How do you grip a protein surface where a β-strand's backbone and small nonpolar side chains sit next to acidic residues and an arginine? A binder has to replace the water around polar groups, cover the greasy parts and cope with both signs of charge. That is the problem at this site on the small subunit of a bacterial NADH-dependent nitrite reductase, and the binder here is a 126-residue nanobody.

Target sequence: MTEWQRVCELDALVPDRGAAALIGGHQVALFRLSDSGEVHAVDHLDPFSHANVMARGLVGSRKGTPTVASPMHKQSFDLLTGQCLDDPEVSLQVWPTRVSDGWVEVQVEARSGAA

Starting nanobody: QVQLQESGGGLVQAGGSLRLSCAASGRDFIPIVMGWYRQAPGKEREFVATINRRGRTDYADSVKGRFTISRDNAKNTVYLQMNSLKPEDTAVYYCAAEVLLIEDGLWIIRVGKLYWGQGTQVTVSS

Here is the predicted structure of the unmutated complex.
Amino acid sequence: MTEWQRVCELDALVPDRGAAALIGGHQVALFRLSDSGEVHAVDHLDPFSHANVMARGLVGSRKGTPTVASPMHKQSFDLLTGQCLDDPEVSLQVWPTRVSDGWVEVQVEARSGAA
Amino acid sequence: QVQLQESGGGLVQAGGSLRLSCAASGRDFIPIVMGWYRQAPGKEREFVATINRRGRTDYADSVKGRFTISRDNAKNTVYLQMNSLKPEDTAVYYCAAEVLLIEDGLWIIRVGKLYWGQGTQVTVSS
Repeated sequence: MTEWQRVCELDALVPDRGAAALIGGHQVALFRLSDSGEVHAVDHLDPFSHANVMARGLVGSRKGTPTVASPMHKQSFDLLTGQCLDDPEVSLQVWPTRVSDGWVEVQVEARSGAA
Repeated sequence: QVQLQESGGGLVQAGGSLRLSCAASGRDFIPIVMGWYRQAPGKEREFVATINRRGRTDYADSVKGRFTISRDNAKNTVYLQMNSLKPEDTAVYYCAAEVLLIEDGLWIIRVGKLYWGQGTQVTVSS
């Protein structure tokens, strides 16, 4: 069972500005949304440019759905599902997030066991 | 490259007081949580106190009511006021911080990474 990883306090995230979190071998882009107050976690790796840049992306909305646009090629991704809105065959990994006792937590699988 | 420097340790009689300071220095970082741990000879390092950027504190049961943690965000400095000191408080006290790194404008969090100071000795004589 994948454990919740405590990442940072909610107040460390600026609304609508991404931050990168290095968690268990994953590079995760975190977005705290000003509209909903929700935190979303997606892969930091941009599948089009093959660069770890998604946390630098521009937060937006399409028909009420929160999105992030890649800073490299401007493709937009649904922050809830990870699906690219411009290419249905491409998606970002999305991880569950929650806020517990003022902390942002993300549920990612560990890629390596450190002793 | 975040560096933590403790100061304020020393020898004090039981019942006395000391104030520890720890300044975080370096380039392109913001301390999120700062705190204190201690290690007595032959024992494991143990949690003492933490404080977040908004001033929320947490204390080990053994120091509640006697120790007060505070911070100055403008100076990236955390303080530990230790009152009513007991011989069992004798230990090397280590400053620790969890930080946001800033690389080319991007905020980066290395989950699980704590930065540590070199430690300062506190000795409480009976």

All structures and binding changes below are computed predictions, not measurements.

In the starting design, CDR3 runs alongside a target strand, with binder Trp107, Ile109 and Val111 making main-chain hydrogen bonds to target Ala20 and Leu22. Earlier in that loop, Glu103, Asp104 and Leu106 meet target Arg56. In CDR2, Asn52 and Arg54 engage target Glu9 and Asp11, while CDR1's Val33 rests on target Trp103. Every mutation is in the binder, and each mutant is built on and compared with the incumbent, the best design so far.

Predicted binding after R53L remains comparable. Arg53 in CDR2 only grazes target Glu9, and leucine finds no lasting partner, so there is probably little to lose. Elsewhere, binder Leu106 picks up target His44 while binder Ile109 leaves target Val7. The starting design stays the incumbent.

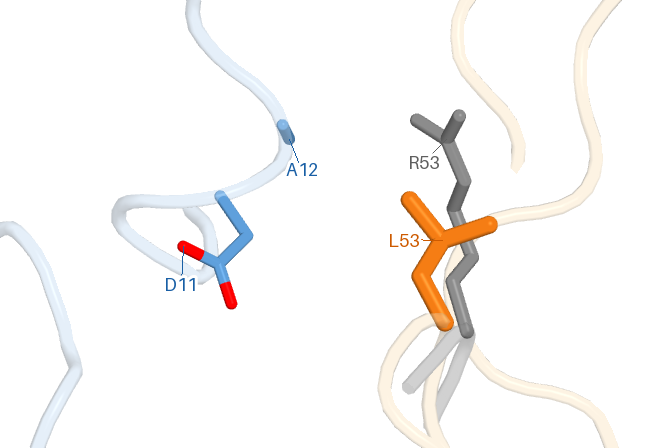
R53L near target Asp11 and Ala12, with the old side chain gray, the new one orange and target residues blue. The close-ups each come from a single predicted structure, whose polar contacts are dashed; the text counts only contacts that most of the models share.

For V111I, the computed effect is unfavorable for binding. Val111 nestles against target Val7, Leu22 and Ile23 while pairing with the Leu22 backbone. The mutant cannot be placed reliably, so I can only infer that an extra carbon is awkward in this snug spot. Valine stays.

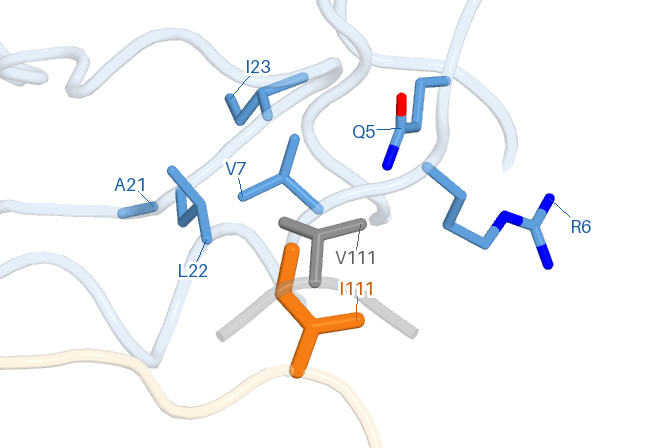
V111I among target Gln5, Arg6, Val7, Ala21, Leu22 and Ile23.

The way I read the prediction, E103Y is a non-event for binding. Glutamate and tyrosine both hydrogen-bond to target Arg56 through their backbone, which may explain why the side chain matters little. Binder Asp104 gains a salt bridge to that arginine without any evident payoff, and the mutation is not kept.

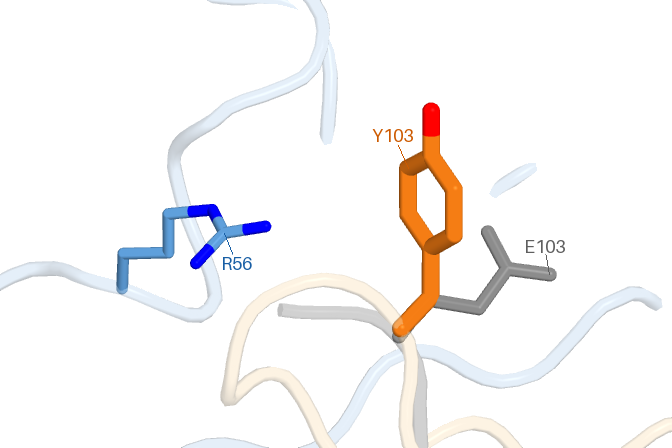
E103Y beside target Arg56.

Quick pass on I32L: it seems to help predicted binding. This CDR1 residue goes from brushing target Glu9 to brushing target Ala12, and binder Glu103 loses its backbone hydrogen bond to target Arg56. Those contacts don't explain the gain, but the mutant becomes the incumbent.

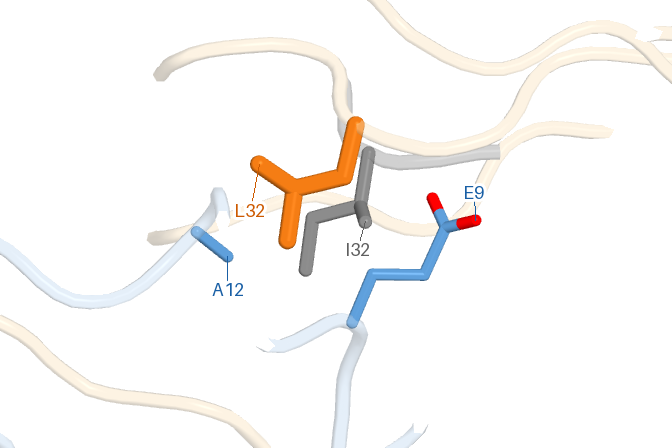
I32L near target Glu9 and Ala12.

Given E103Y, D104K and I109V, the model expects greatly diminished binding. In the incumbent, Glu103 skims target Arg56, Asp104 bonds to it through the backbone, and Ile109 sits against target Cys8 within the paired strand. No trustworthy complex emerges for the mutant. Lysine might repel the arginine and valine might underfill its space, but neither effect is isolated. All three mutations are dropped.

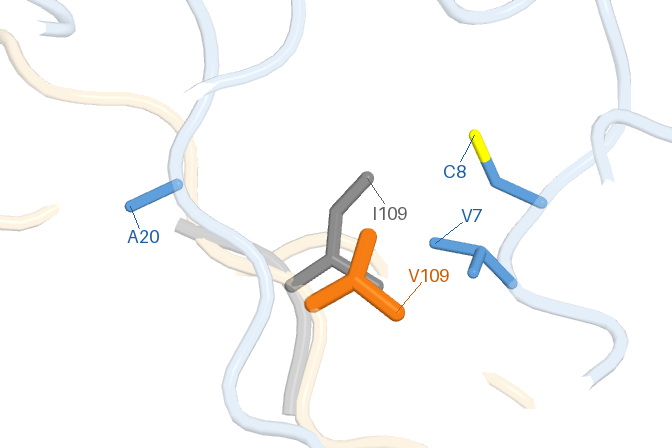
I109V with target Val7, Cys8 and Ala20.

Put simply, V33R, E98L and I109S are predicted to make this binder stick far less tightly. Beforehand, Val33 leans on target Trp103, Glu98 just reaches that same residue, and Ile109 covers target Cys8. Afterwards the binding geometry is uncertain. Swapping nonpolar contact residues for a charged and a small polar one is a plausible cause, though I can't divide the blame. The incumbent holds.

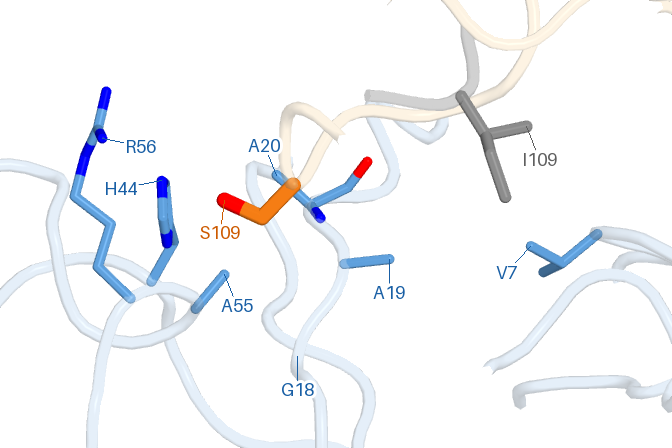
I109S, with the mutant laid onto the earlier design's pose, near target Val7, Gly18, Ala19 and Ala20.

Modelled binding after W107P improves greatly. Tryptophan spreads over target Val14, Arg17 and Ala19, whereas proline keeps just the Ala19 contact and the main-chain bond to target Ala20. Binder Glu103 also regains its bond to target Arg56. Proline has no amide hydrogen, but its carbonyl can still accept a hydrogen bond. My inference is that the loop seats better without the bulky indole. This is the new incumbent.

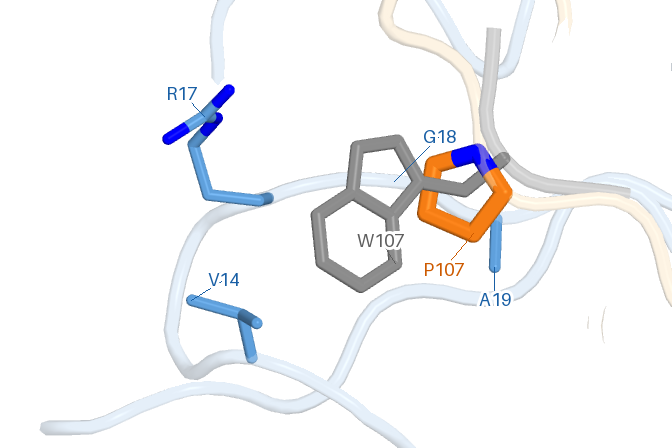
W107P beside target Val14, Arg17, Gly18 and Ala19.

For P107A, the predicted effect is neutral for binding. Alanine touches target Ala19 and pairs with target Ala20 just as proline does. That suggests the previous gain owes more to removing tryptophan than to proline's rigidity. Pro107 is retained.

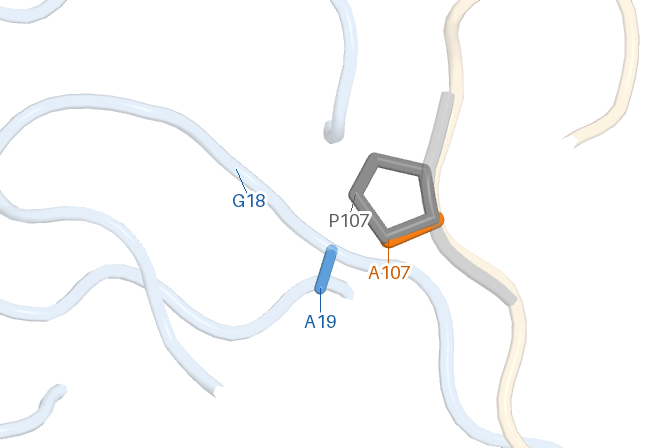
P107A beside target Gly18 and Ala19.

The way I see it, I109M is a loss for predicted binding. Isoleucine contacts target Val7 and Cys8 in this incumbent. Methionine keeps Val7 and the strand pairing but lets go of Cys8, while binder Arg54 gains packing against target Asp11. A flexible, unbranched chain may simply fit here less well than a compact, branched one. Ile109 stays.

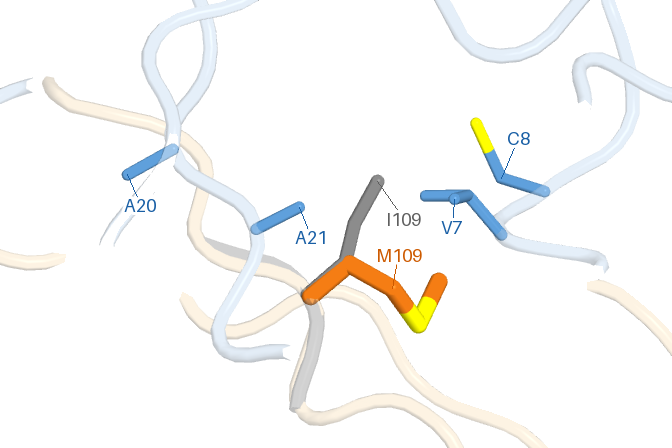
I109M among target Val7, Cys8, Ala20 and Ala21.

Quick pass on E103R, I108A and R110Y: together they seem to hurt modelled binding badly. In the incumbent, Glu103 bonds to target Arg56, Ile108 lightly touches target Ala20 and Leu22, and Arg110 lies on that leucine. The mutant has no dependable placement. Charge repulsion at 103 or the loss of a strand-favoring residue at 108 could be responsible, but both are guesses. The set is discarded.

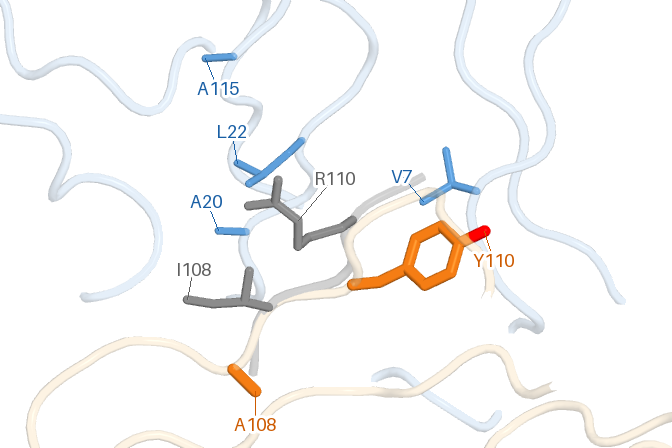
I108A and R110Y, with the mutant laid onto the earlier design's pose, near target Val7, Ala20, Leu22 and Ala115.

Given N52S, L100M and R110Y, the model expects improved binding. Ser52 preserves asparagine's hydrogen bond to target Glu9 and adds contact with target Trp103. Met100 settles onto target Ala12, which leucine hardly reaches, and Tyr110 takes over arginine's place on target Leu22. The backbones of binder Arg53 and Arg54 now bond to Glu9 too, with Arg54 also packing against it, although binder Ile109 loses target Val7. Perhaps the smaller serine lets CDR2 draw closer, but the credit belongs to the set. All three enter the incumbent.

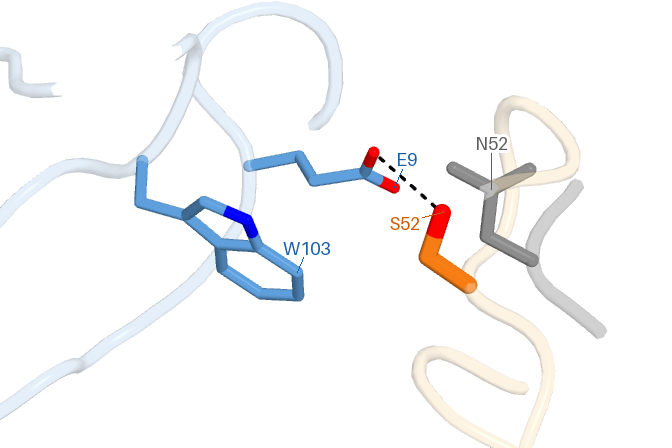
N52S with target Glu9 and Trp103.

Put simply, S52K is expected to make the binder stick less tightly. Lysine stays against target Trp103 but trades the Glu9 hydrogen bond for a salt bridge to target Asp101. Binder Arg53 and Glu98 gain salt bridges to target Glu9 and Arg6, and binder Leu32 reaches target Cys8. However, binder Arg54 releases Glu9, and the binder's own Arg56 loses its hydrogen bond to the Asp101 backbone. The new ion pairs apparently don't repay that disruption, so Ser52 stays.

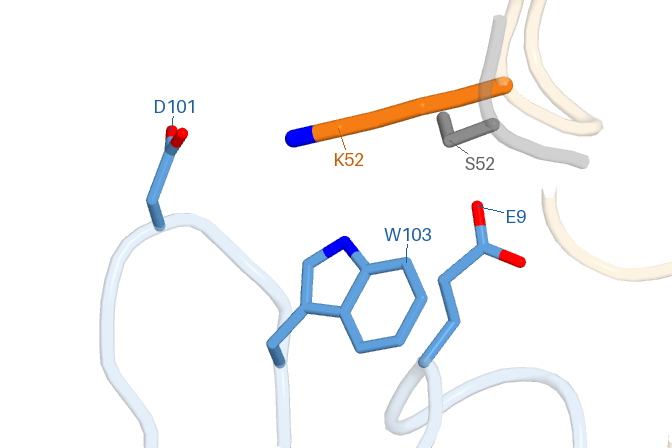
S52K among target Glu9, Asp101 and Trp103.

Computed binding after R53Y, P107A and Y110N remains comparable. Tyr53 keeps the backbone bond to target Glu9 and adds packing against target Asp11 and Ala12. Ala107 reproduces proline's contacts, Asn110 still lies on target Leu22, and binder Ile109 recovers target Val7. These positions look tolerant, although opposing effects could be cancelling. The incumbent is unchanged.

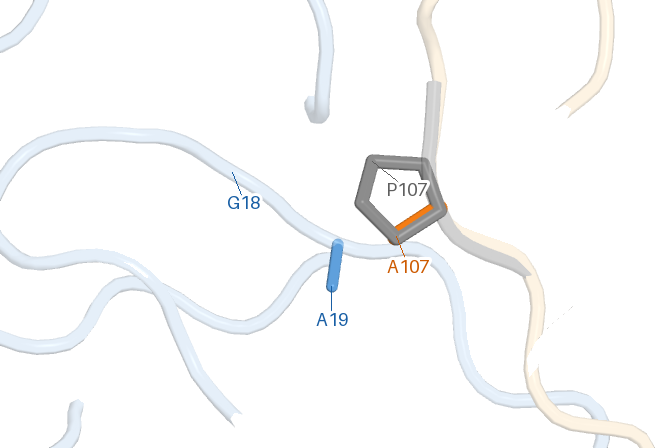
P107A next to target Gly18 and Ala19.

For R54L, I109M and V111A, the expected effect is unfavorable for binding. Leu54 still touches target Asp11 but gives up arginine's salt bridge there and its hold on target Glu9. Met109 retains target Cys8 and adds Ala21, while Ala111 keeps target Ile23 but no longer covers Val7 or Leu22. Binder Ser52 also comes off target Trp103. The strand pairing survives, which suggests that it needs side-chain support, though no single mutation can be blamed. None is kept.

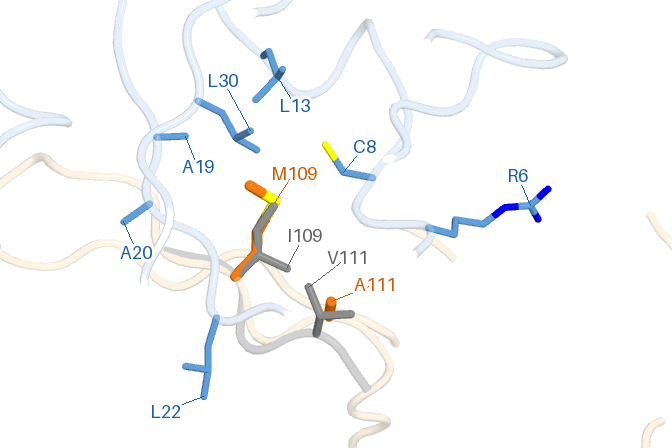
I109M and V111A with target residues including Arg6, Cys8, Ala20 and Leu22.

As I read the model, L106P is a loss for binding. Proline contacts target Ala55 and Arg56 as leucine does, but binder Glu103 and Asp104 lose their backbone bonds to that arginine, and binder Arg54 packs less against target Asp11. Proline's restricted backbone may bend this stretch of CDR3 out of shape, even though it suits the next position. Leu106 stays.

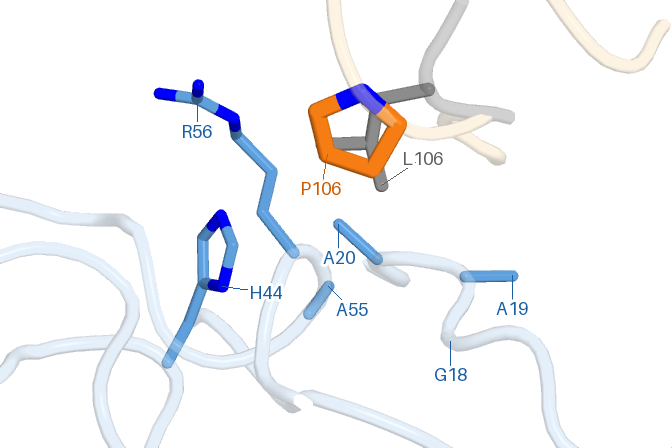
L106P with target residues including His44, Ala55 and Arg56.

Given R56H, I109V and V111I, the model expects diminished binding. Binder Arg56 hydrogen-bonds to the backbone of target Asp101, whereas the shorter histidine makes no consistent contact. At 109, packing shifts from target Cys8 to Ala21, and Ile111 adds target Gln5 to valine's contacts, with the strand still paired. Binder Arg53 gains a salt bridge to target Asp11, but binder Met100 leaves target Ala12. The result agrees with V111I alone, though the other mutations may contribute. The incumbent stands.

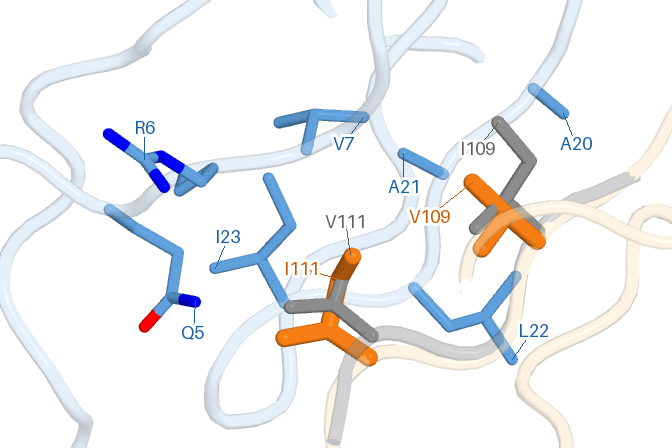
V111I and I109V along target Gln5 to Val7 and Ala20 to Ile23.

The best design overall carries I32L, N52S, L100M, W107P and R110Y. It is predicted to bind far better than the start, and its interface is modelled with confidence.

Final sequence: QVQLQESGGGLVQAGGSLRLSCAASGRDFIPLVMGWYRQAPGKEREFVATISRRGRTDYADSVKGRFTISRDNAKNTVYLQMNSLKPEDTAVYYCAAEVMLIEDGLPIIYVGKLYWGQGTQVTVSS

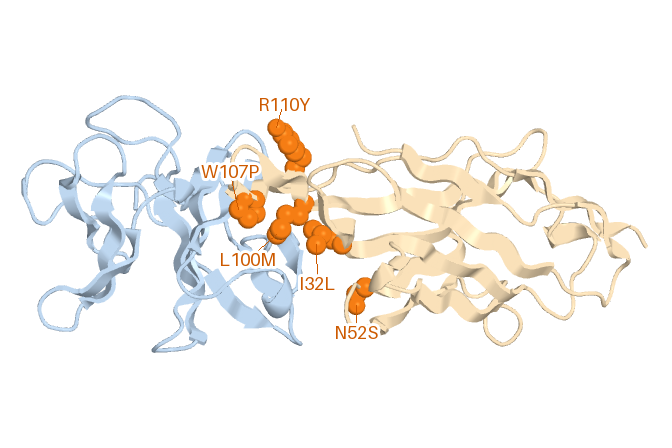
The whole final complex, with the target pale blue, the binder pale orange and side chains that differ from the start as orange spheres.

For this target, the predictions favor a CDR3 strand paired with target Ala20 and Leu22 and backed by branched nonpolar side chains of a particular size: binder Ile109 against target Cys8, and binder Val111 against target Val7, Leu22 and Ile23. Every mutant that alters either position fares worse. Binder position 107 does best with something compact, proline or alanine, while leucine at 106 goes with intact backbone bonds to target Arg56. Leucine is also preferred to isoleucine at binder position 32, for reasons the contacts leave open.

On the acidic side, the favored arrangement has a small polar residue at binder position 52 and the CDR2 backbone gathered around target Glu9, with binder Arg54 on target Asp11 and binder Arg56 reaching the backbone of target Asp101. Binder Val33 and Met100 add nonpolar contact with target Trp103 and Ala12, and binder positions 53 and 110 appear to leave room for variation, as does 103 for tyrosine. The predictions argue against tryptophan at 107, proline at 106 and lysine at 52, and against assuming that an extra salt bridge makes a better design.